# Design review: a nanobody against a phage helix-turn-helix protein

The target is a helix-turn-helix DNA binding domain protein from an unclassified Caudoviricetes phage, possibly represented here by a single domain.

Target sequence: MTMKSEIIDAIKRSGGAPMTSDEIIEQVHQQSGISWKRSSIRKALGTLVTNGQVVNLCRDPETGVHVTSPCTYGAAS

Starting nanobody, 119 residues: QVKLEESGGGLVQAGRSLRLSCAASEHISSNSYMGWFRQAPGKERESVAVILWSGDGGSYADSVKGRFTISRDNAKKTLYLQMNSLKPEDTAVYYCAAAEPGAKYWNSWGQGTQVTVSS

Here is the predicted structure of the unmutated complex.
């Protein structure tokens, strides 16, 4: 299991409910038993958003909208 | 791309309640995310509440937890924001947004509705 696949699984296990990066980190640790660095998970989330595998629900860089809180992520369809 | 229209804003005294509505022009996919945002003068737009359209609960900003409730009515294609115990700090333009399947970010925004809370 890769870190990216664990992140996707965590979001899917929530039923696609919006999750903060902290919630994702905790769920990945619980389901995998591996304590990944927080910075590594945040970097992987960024890659997953760029690849269209995760939706970023706190920012829209294309329209210039900057949303300050909460920053959550969702499942891509 | 769905079109969104907010309603229900107005002037209200602190401590009172308002309910905002966001009507969608067409059917909303079960895998869509929808949310309420707000922007006060001179401030950046902030997330208030977000849900998965088919989901049972929402994610809330700390400043509104316990006071605001996001909900939806699928048959009416309408998203709601119930705002209780309003404070002057809640004064802002409130926007509805959607992230439809295939989107990486929010891809549809309403024009906004003004909420003004007087002390």
């Amino acid at each position: 299991m890769t870190m990216k696949s664990e992140i996707i699984d965590a979001i899917k296990r929530s039923g696609g409910a919006p999750m903060t990066s902290d919630e994702i980190i905790e769920q990945v640790h619980q389901q995998s038993g591996i304590s990944w660095k927080r910075s590594s998970i945040r970097k992987a989330l960024g890659t997953l958003v760029t690849n269209g595998q995760v939706v970023n629900l706190c920012r829209d860089p294309e329209t210039g909208v900057h949303v300050t809180s909460p920053c959550t992520y969702g499942a891509a369809s | 791309q769905v079109k969104l229209e907010e309603s229900g804003g107005g002037l209200v005294q602190a401590g009172r309640s308002l309910r905002l509505s966001c009507a969608a022009s067409e059917h909303i996919s079960s895998n869509s995310y929808m949310g309420w945002f707000r922007q006060a003068p001179g401030k950046e737009r902030e997330s208030v509440a977000v849900i998965l359209w088919s989901g049972d609960g929402g994610s809330y900003a700390d400043s509104v937890k316990g006071r605001f409730t996001i909900s939806r009515d699928n048959a009416k294609k309408t998203l709601y924001l119930q705002m209780n115990s309003l404070k002057p700090e809640d004064t802002a333009v409130y926007y509805c947004a959607a992230a439809e399947p295939g989107a990486k970010y929010w891809n549809s925004w309403g024009q906004g509705t003004q909420v003004t809370v007087s002390s």

The site consists largely of loops: target Gly16 to Pro18, a long stretch running from the helix at Thr50 through Pro70, and the C-terminal residues. Numbering is sequential along each chain and follows no antibody scheme.

All structures and binding effects described here are computed predictions, not laboratory measurements. Each candidate mutates the working design, the best nanobody so far, and its mutations carry forward only if it is predicted to bind better.

## Lys104 to Arg, Tyr105 to Glu

In CDR3, Lys104 hydrogen bonds to the target backbone at Thr50 and Asn56, while Tyr105 lies against target Val49, Asn56 and Arg59 to Pro61. The predicted effect of these mutations on binding is detrimental. No reliable pose emerges, so contacts cannot explain the loss.

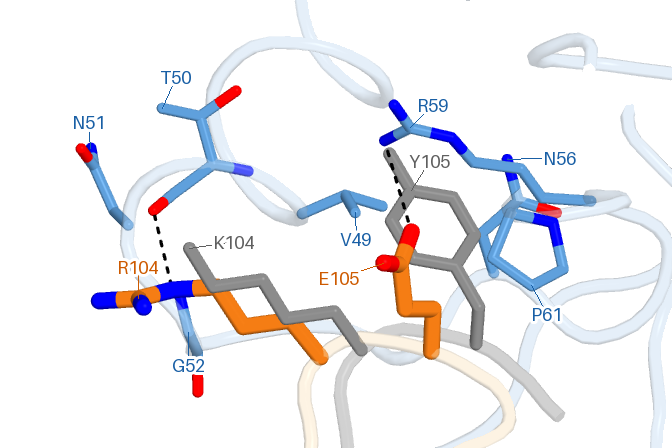
Lys104 to Arg and Tyr105 to Glu near target Thr50, Asn56 and Arg59, with old side chains gray, new ones orange and target residues blue. Dashes in these pictures mark polar contacts in a single prediction; the text goes by what most predictions agree on, which may be fewer bonds.

## Tyr33 to Thr, Val50 to Leu, Ser59 to Met

Tyr33 in CDR1 hydrogen bonds to the backbone of target Gly16 and Ala75 and rests against Pro18, Leu57 and Gly74. In CDR2, Val50 contacts target Pro18, which Ser59 only grazes. The prediction for this trio: a far worse binder. Its placement is uncertain, but threonine is probably too short to replace the tyrosine's contacts.

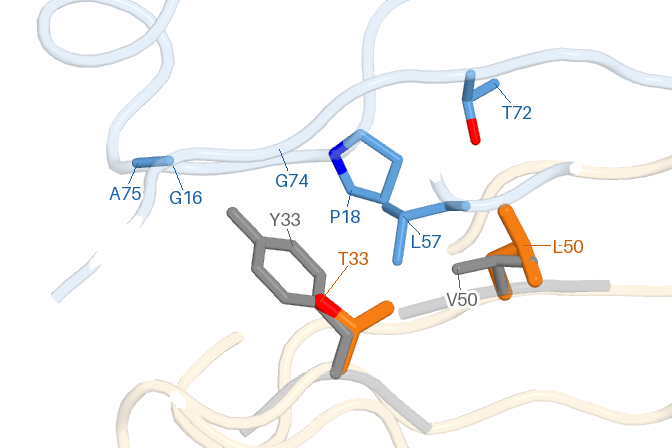
Tyr33 to Thr and Val50 to Leu, overlaid on the earlier pose near target Gly16, Pro18 and Ala75.

## Leu52 to Tyr, Tyr105 to Arg

Leu52 in CDR2 rests on target Gly16, and Tyr105 lies along the target's Arg59 loop. The mutant is expected to bind far less avidly than the working design. It has no dependable pose; crowding at target Gly16 and repulsion from target Arg59 are both possible.

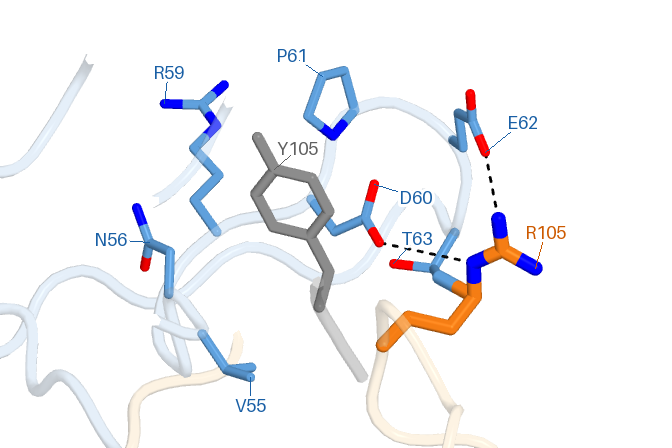
Tyr105 to Arg beside target Arg59, Asp60 and Pro61.

## Ser54 to Arg, Asp56 to Ser

Neither original CDR2 residue touches the target consistently. Predicted status of the pair: affinity improved, making this the working design.

Arg54 hydrogen bonds to the backbone of target Gly15, while Ser56 remains free. Lys104 also trades its hydrogen bonds for a salt bridge with target Glu62. Arginine's reach plausibly extends the interface, although removing the aspartate may contribute.

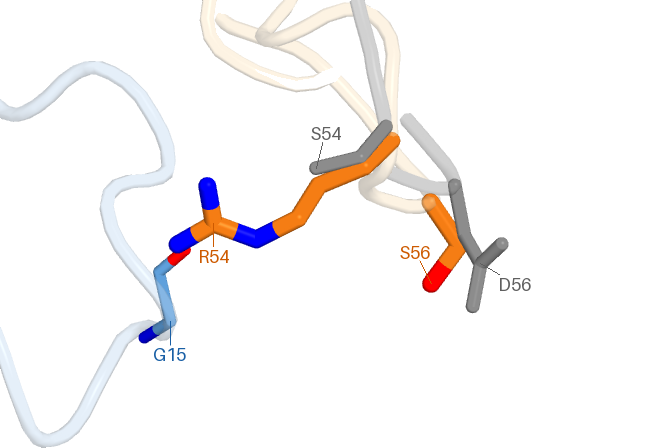
Ser54 to Arg and Asp56 to Ser, with target Gly15.

## Arg54 to Ser, Lys104 to Pro

Arg54 holds target Gly15, and Lys104 contacts target Pro61 and Glu62. In the computational screen, these mutations are predicted to weaken binding sharply. The pose is unresolved. Serine probably cannot reach as far as arginine, and proline may distort CDR3.

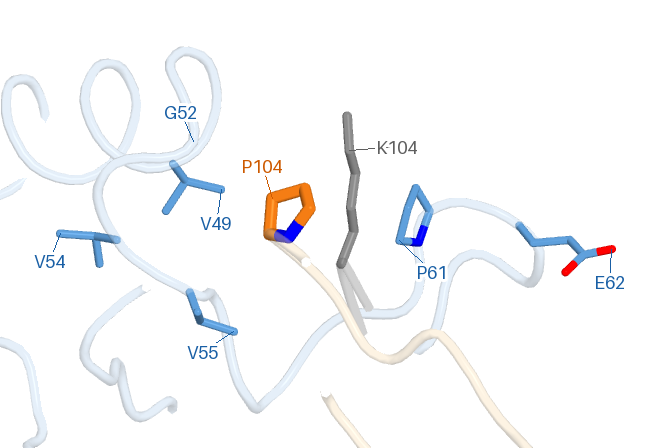
Lys104 to Pro near target Gly52, Pro61 and Glu62.

## Leu52 to Thr, Tyr105 to Asn

Leu52 covers target Gly16, while Tyr105 now lies on target Cys58, Arg59 and Asp60. The modelled effect on binding is strongly detrimental. No clear pose results, though both smaller, polar replacements would be expected to bury less surface.

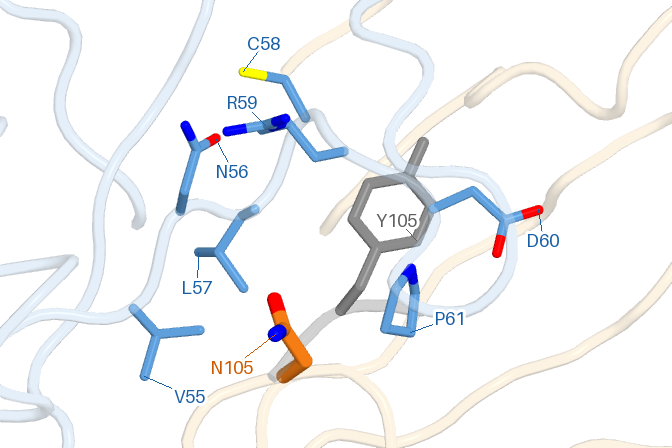
Tyr105 to Asn beside target Cys58, Arg59 and Asp60.

## Tyr33 to His, Ser59 to Leu

Tyr33 bridges target Gly16 and Ala75, and Ser59 brushes target Pro18, Pro70 and Thr72. The computed result: a much worse binder. The complex is poorly defined. Histidine keeps a ring but may be too short to form the same bridge.

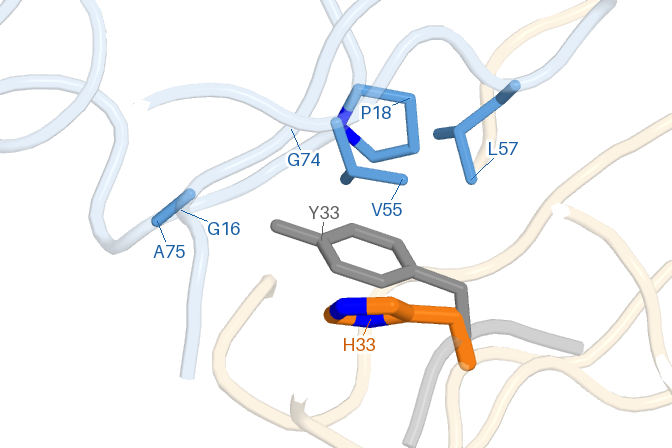
Tyr33 to His, overlaid on the earlier pose near target Gly16, Leu57 and Ala75.

## Tyr33 to Met, Lys104 to Trp, Tyr105 to Phe

Tyr33 bonds to the target backbone, Lys104 pairs with target Glu62, and Tyr105 contacts target Cys58 to Asp60. This mutant is predicted to bind much less avidly than the working design. Without a trustworthy pose, the loss of two hydroxyls and a charge is only a possible explanation.

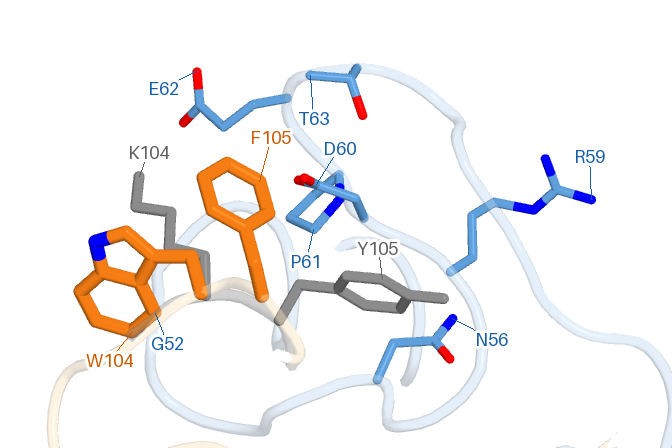
Lys104 to Trp and Tyr105 to Phe, overlaid on the earlier pose near target Arg59 to Glu62.

## Val50 to Ile, Tyr105 to Lys

Val50 sits against target Pro18, and Tyr105 against target Cys58 to Asp60. Predicted affinity is greatly diminished relative to the working design. No pose is convincing. Lysine, like arginine earlier, may be unwelcome beside target Arg59, and isoleucine may crowd the proline.

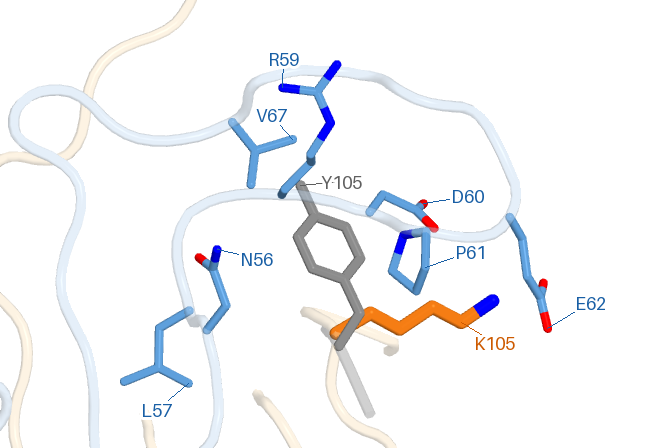
Tyr105 to Lys near target Arg59, Asp60 and Glu62.

## Lys104 to Arg, Trp106 to Ala

Lys104 pairs with target Glu62, while Trp106, also in CDR3, presses on target Leu57 and hydrogen bonds to its backbone. The screen predicts that these mutations weaken binding.

Arg104 bonds to the backbone of target Thr50 and Asn56, and Ala106 makes a backbone bond with target Asn56 while still touching Leu57. These contacts probably fail to make up for the large indole ring.

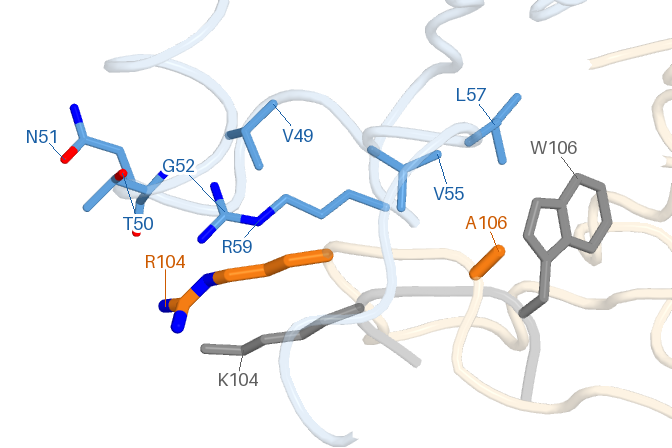
Lys104 to Arg and Trp106 to Ala, with target Thr50, Gly52 and Leu57.

## Tyr33 to Gln, Ser59 to Met, Tyr105 to His

Tyr33 spans target Gly16 and Ala75, Ser59 skims target Pro18, and Tyr105 lines the target's Arg59 loop. The combined effect on predicted binding is severely detrimental. Placement is unreliable; losing both tyrosines may matter, but the three mutations cannot be separated.

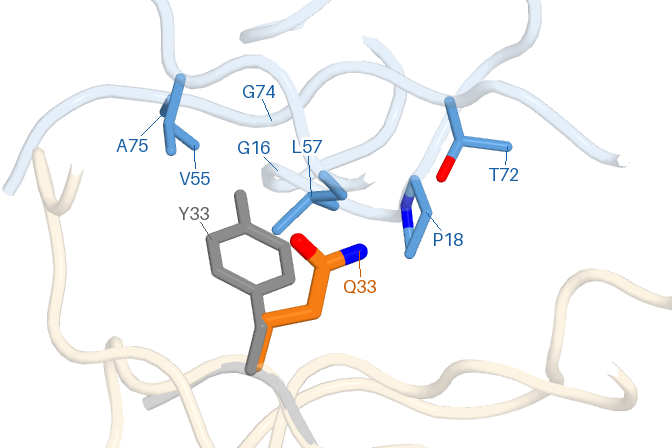
Tyr33 to Gln, overlaid on the earlier pose near target Gly16, Pro18 and Gly74.

## Gly57 to Lys, Gly58 to Ala

These CDR2 glycines have no lasting target contact. The prediction for the pair: a better binder, which becomes the working design.

Lys57 only grazes target Ala17 and Pro18, and Ala58 makes no steady contact. Lys104 leaves target Glu62 and regains its bonds to target Thr50 and Asn56. The new side chains' contacts explain little, though replacing two glycines may stiffen CDR2.

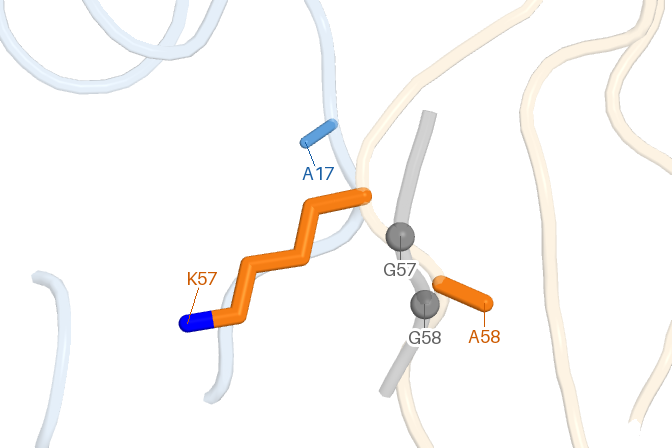
Gly57 to Lys and Gly58 to Ala near target Ala17.

## Arg54 to Gln, Lys104 to Val

Arg54 bonds to target Gly15, and Lys104 to target Thr50 and Asn56. The mutant is expected to bind less avidly than the working design.

Gln54 loses contact, Val104 keeps the backbone bond to target Asn56 but not the bond to Thr50, and Trp106 parts from target Arg59. Both shorter side chains seem unable to supply the original hydrogen bonds.

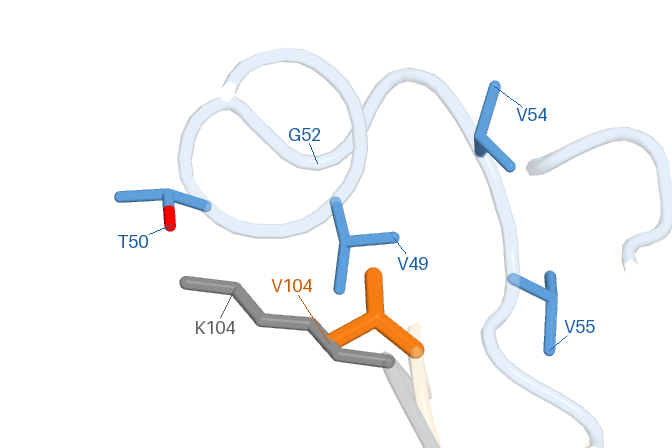
Lys104 to Val beside target Val49, Thr50 and Gly52.

## Asn31 to Pro, Tyr33 to Asp, Tyr105 to Leu

Asn31 in CDR1 touches target Ser77, Tyr33 covers the patch around target Pro18, and Tyr105 meets target Val49, Asn56, Arg59 and Pro61. Status of this trio: computed affinity falls steeply. No pose can be trusted, but a charge on that largely nonpolar patch is likely to be costly.

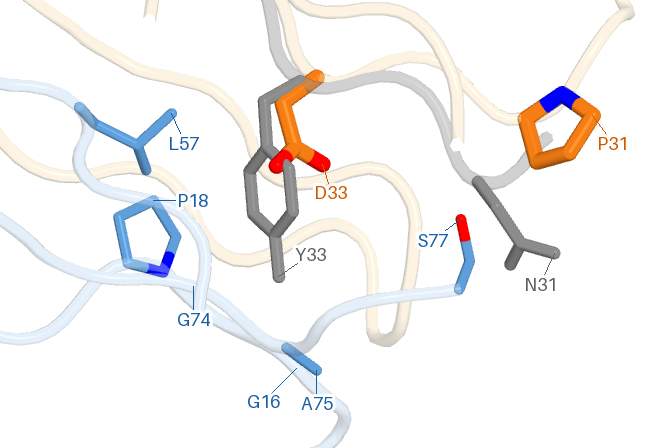
Tyr33 to Asp and Asn31 to Pro, overlaid on the earlier pose near target Pro18, Ala75 and Ser77.

## Lys104 to Arg, Tyr105 to Glu, with the revised CDR2

Lys104 bonds to target Thr50 and Asn56, as it did initially, and Tyr105 contacts target Val49, Asn56, Arg59 and Pro61. In this background, the pair is predicted to weaken binding greatly.

Arg104 keeps both bonds, and Glu105 forms a salt bridge with target Arg59. However, the tyrosine's packing on target Val49 and Asn56 disappears, as does the hold of Trp106 on target Arg59. The salt bridge apparently does not compensate here.

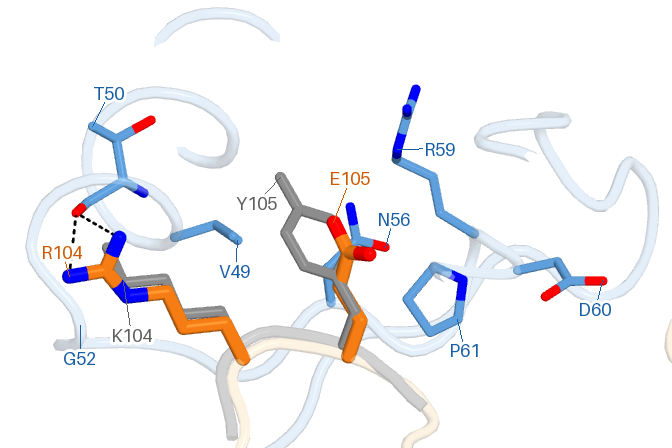
Lys104 to Arg and Tyr105 to Glu, with target Thr50, Asn56 and Arg59.

## Pro101 to Asp, Lys104 to Arg, Tyr105 to Glu

Pro101 in CDR3 lightly touches target Ser77, while Lys104 and Tyr105 hold the same target stretch from Val49 to Pro61. The predicted effect on binding is favorable, and all three mutations enter the working design.

Asp101 has no steady contact, Arg104 rests on target Gly52, and Glu105 pairs with target Arg59 and touches Pro61. Only Asp101 distinguishes this candidate from the previous one, so it accounts for the reversal in this context. Its action appears indirect: removing proline may let CDR3 settle differently, and framework contacts at Phe37 and Glu44 also shift.

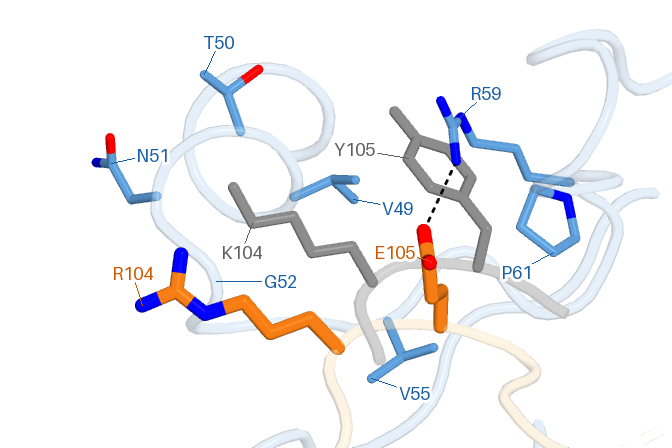
Tyr105 to Glu and Lys104 to Arg, with target Gly52, Arg59 and Pro61.

## Arg104 to Pro, Trp106 to Ala

Arg104 lies on target Gly52, while Trp106 bonds to target Leu57 and packs against it and Pro61. The modelled outcome: a far worse binder. The pose is undetermined, but each replacement has appeared in an earlier loss, suggesting that both loop shape and the indole matter.

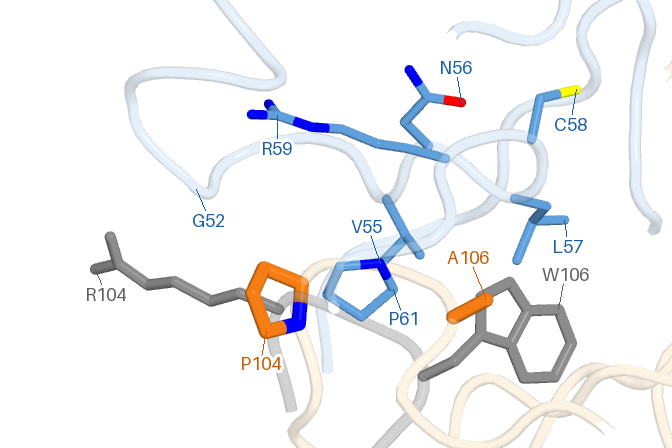
Trp106 to Ala and Arg104 to Pro near target Gly52, Leu57 and Pro61.

## Val50 to Phe, Arg104 to Ile

Val50 fits against target Pro18 and Leu57, and Arg104 against target Gly52. The mutant is predicted to bind far less avidly than the working design. No credible pose remains; phenylalanine may overfill the valine's space, and branched isoleucine may suit CDR3 poorly.

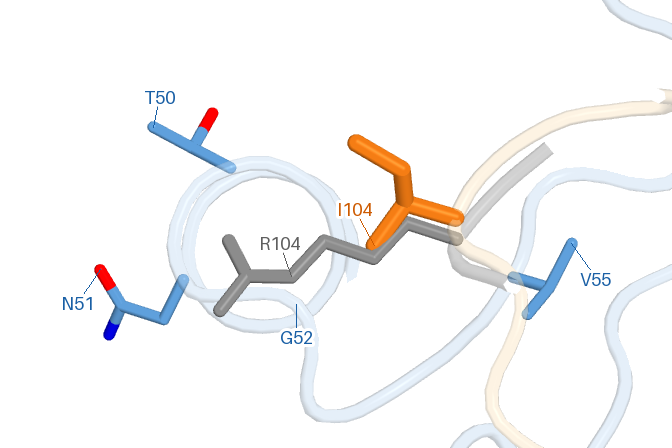
Arg104 to Ile, overlaid on the earlier pose near target Thr50, Asn51 and Gly52.

## The resulting design

The best design overall carries Arg54, Ser56, Lys57, Ala58, Asp101, Arg104 and Glu105. It is predicted to bind far better than the start, with a confidently modelled interface.

Final sequence: QVKLEESGGGLVQAGRSLRLSCAASEHISSNSYMGWFRQAPGKERESVAVILWRGSKASYADSVKGRFTISRDNAKKTLYLQMNSLKPEDTAVYYCAAAEDGAREWNSWGQGTQVTVSS

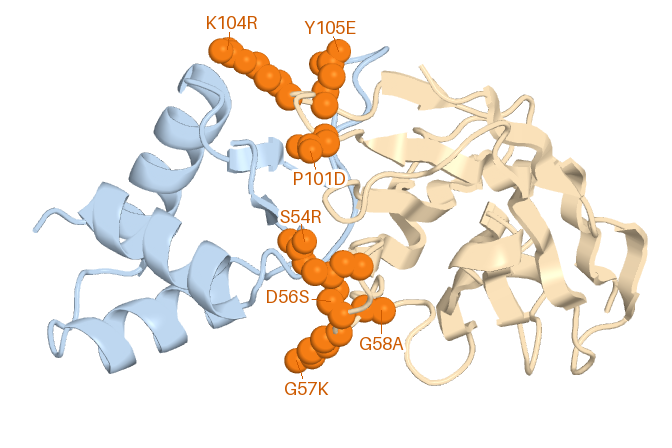
The whole final complex, with the target pale blue, the binder pale orange and side chains that differ from the start as orange spheres.

## What the predictions favor

The predictions favor keeping Tyr33, whose ring covers target Pro18 and Leu57 while it bonds to the target backbone, and Trp106, against target Leu57 and Pro61. Compact Val50 and aliphatic Leu52 complete this packing. Every candidate that changes one of these fares worse, although none changes it alone.

Around that core, long polar side chains are favored. In the final model, Arg54 reaches target Gly15, Lys57 pairs with target Glu23, and framework Arg45 pairs with target Asp60 and Glu62. Position 104 does best with lysine or arginine. Position 105 suits tyrosine, or glutamate facing target Arg59 when Asp101 and Arg104 accompany it.

The predictions argue against bulk at binder position 50, proline or hydrophobic residues at 104, positive charge at 105 and truncation at 106. They also favor judging CDR3 mutations together, since the same charged pair can lose or win depending on a neighbor that makes no steady target contact.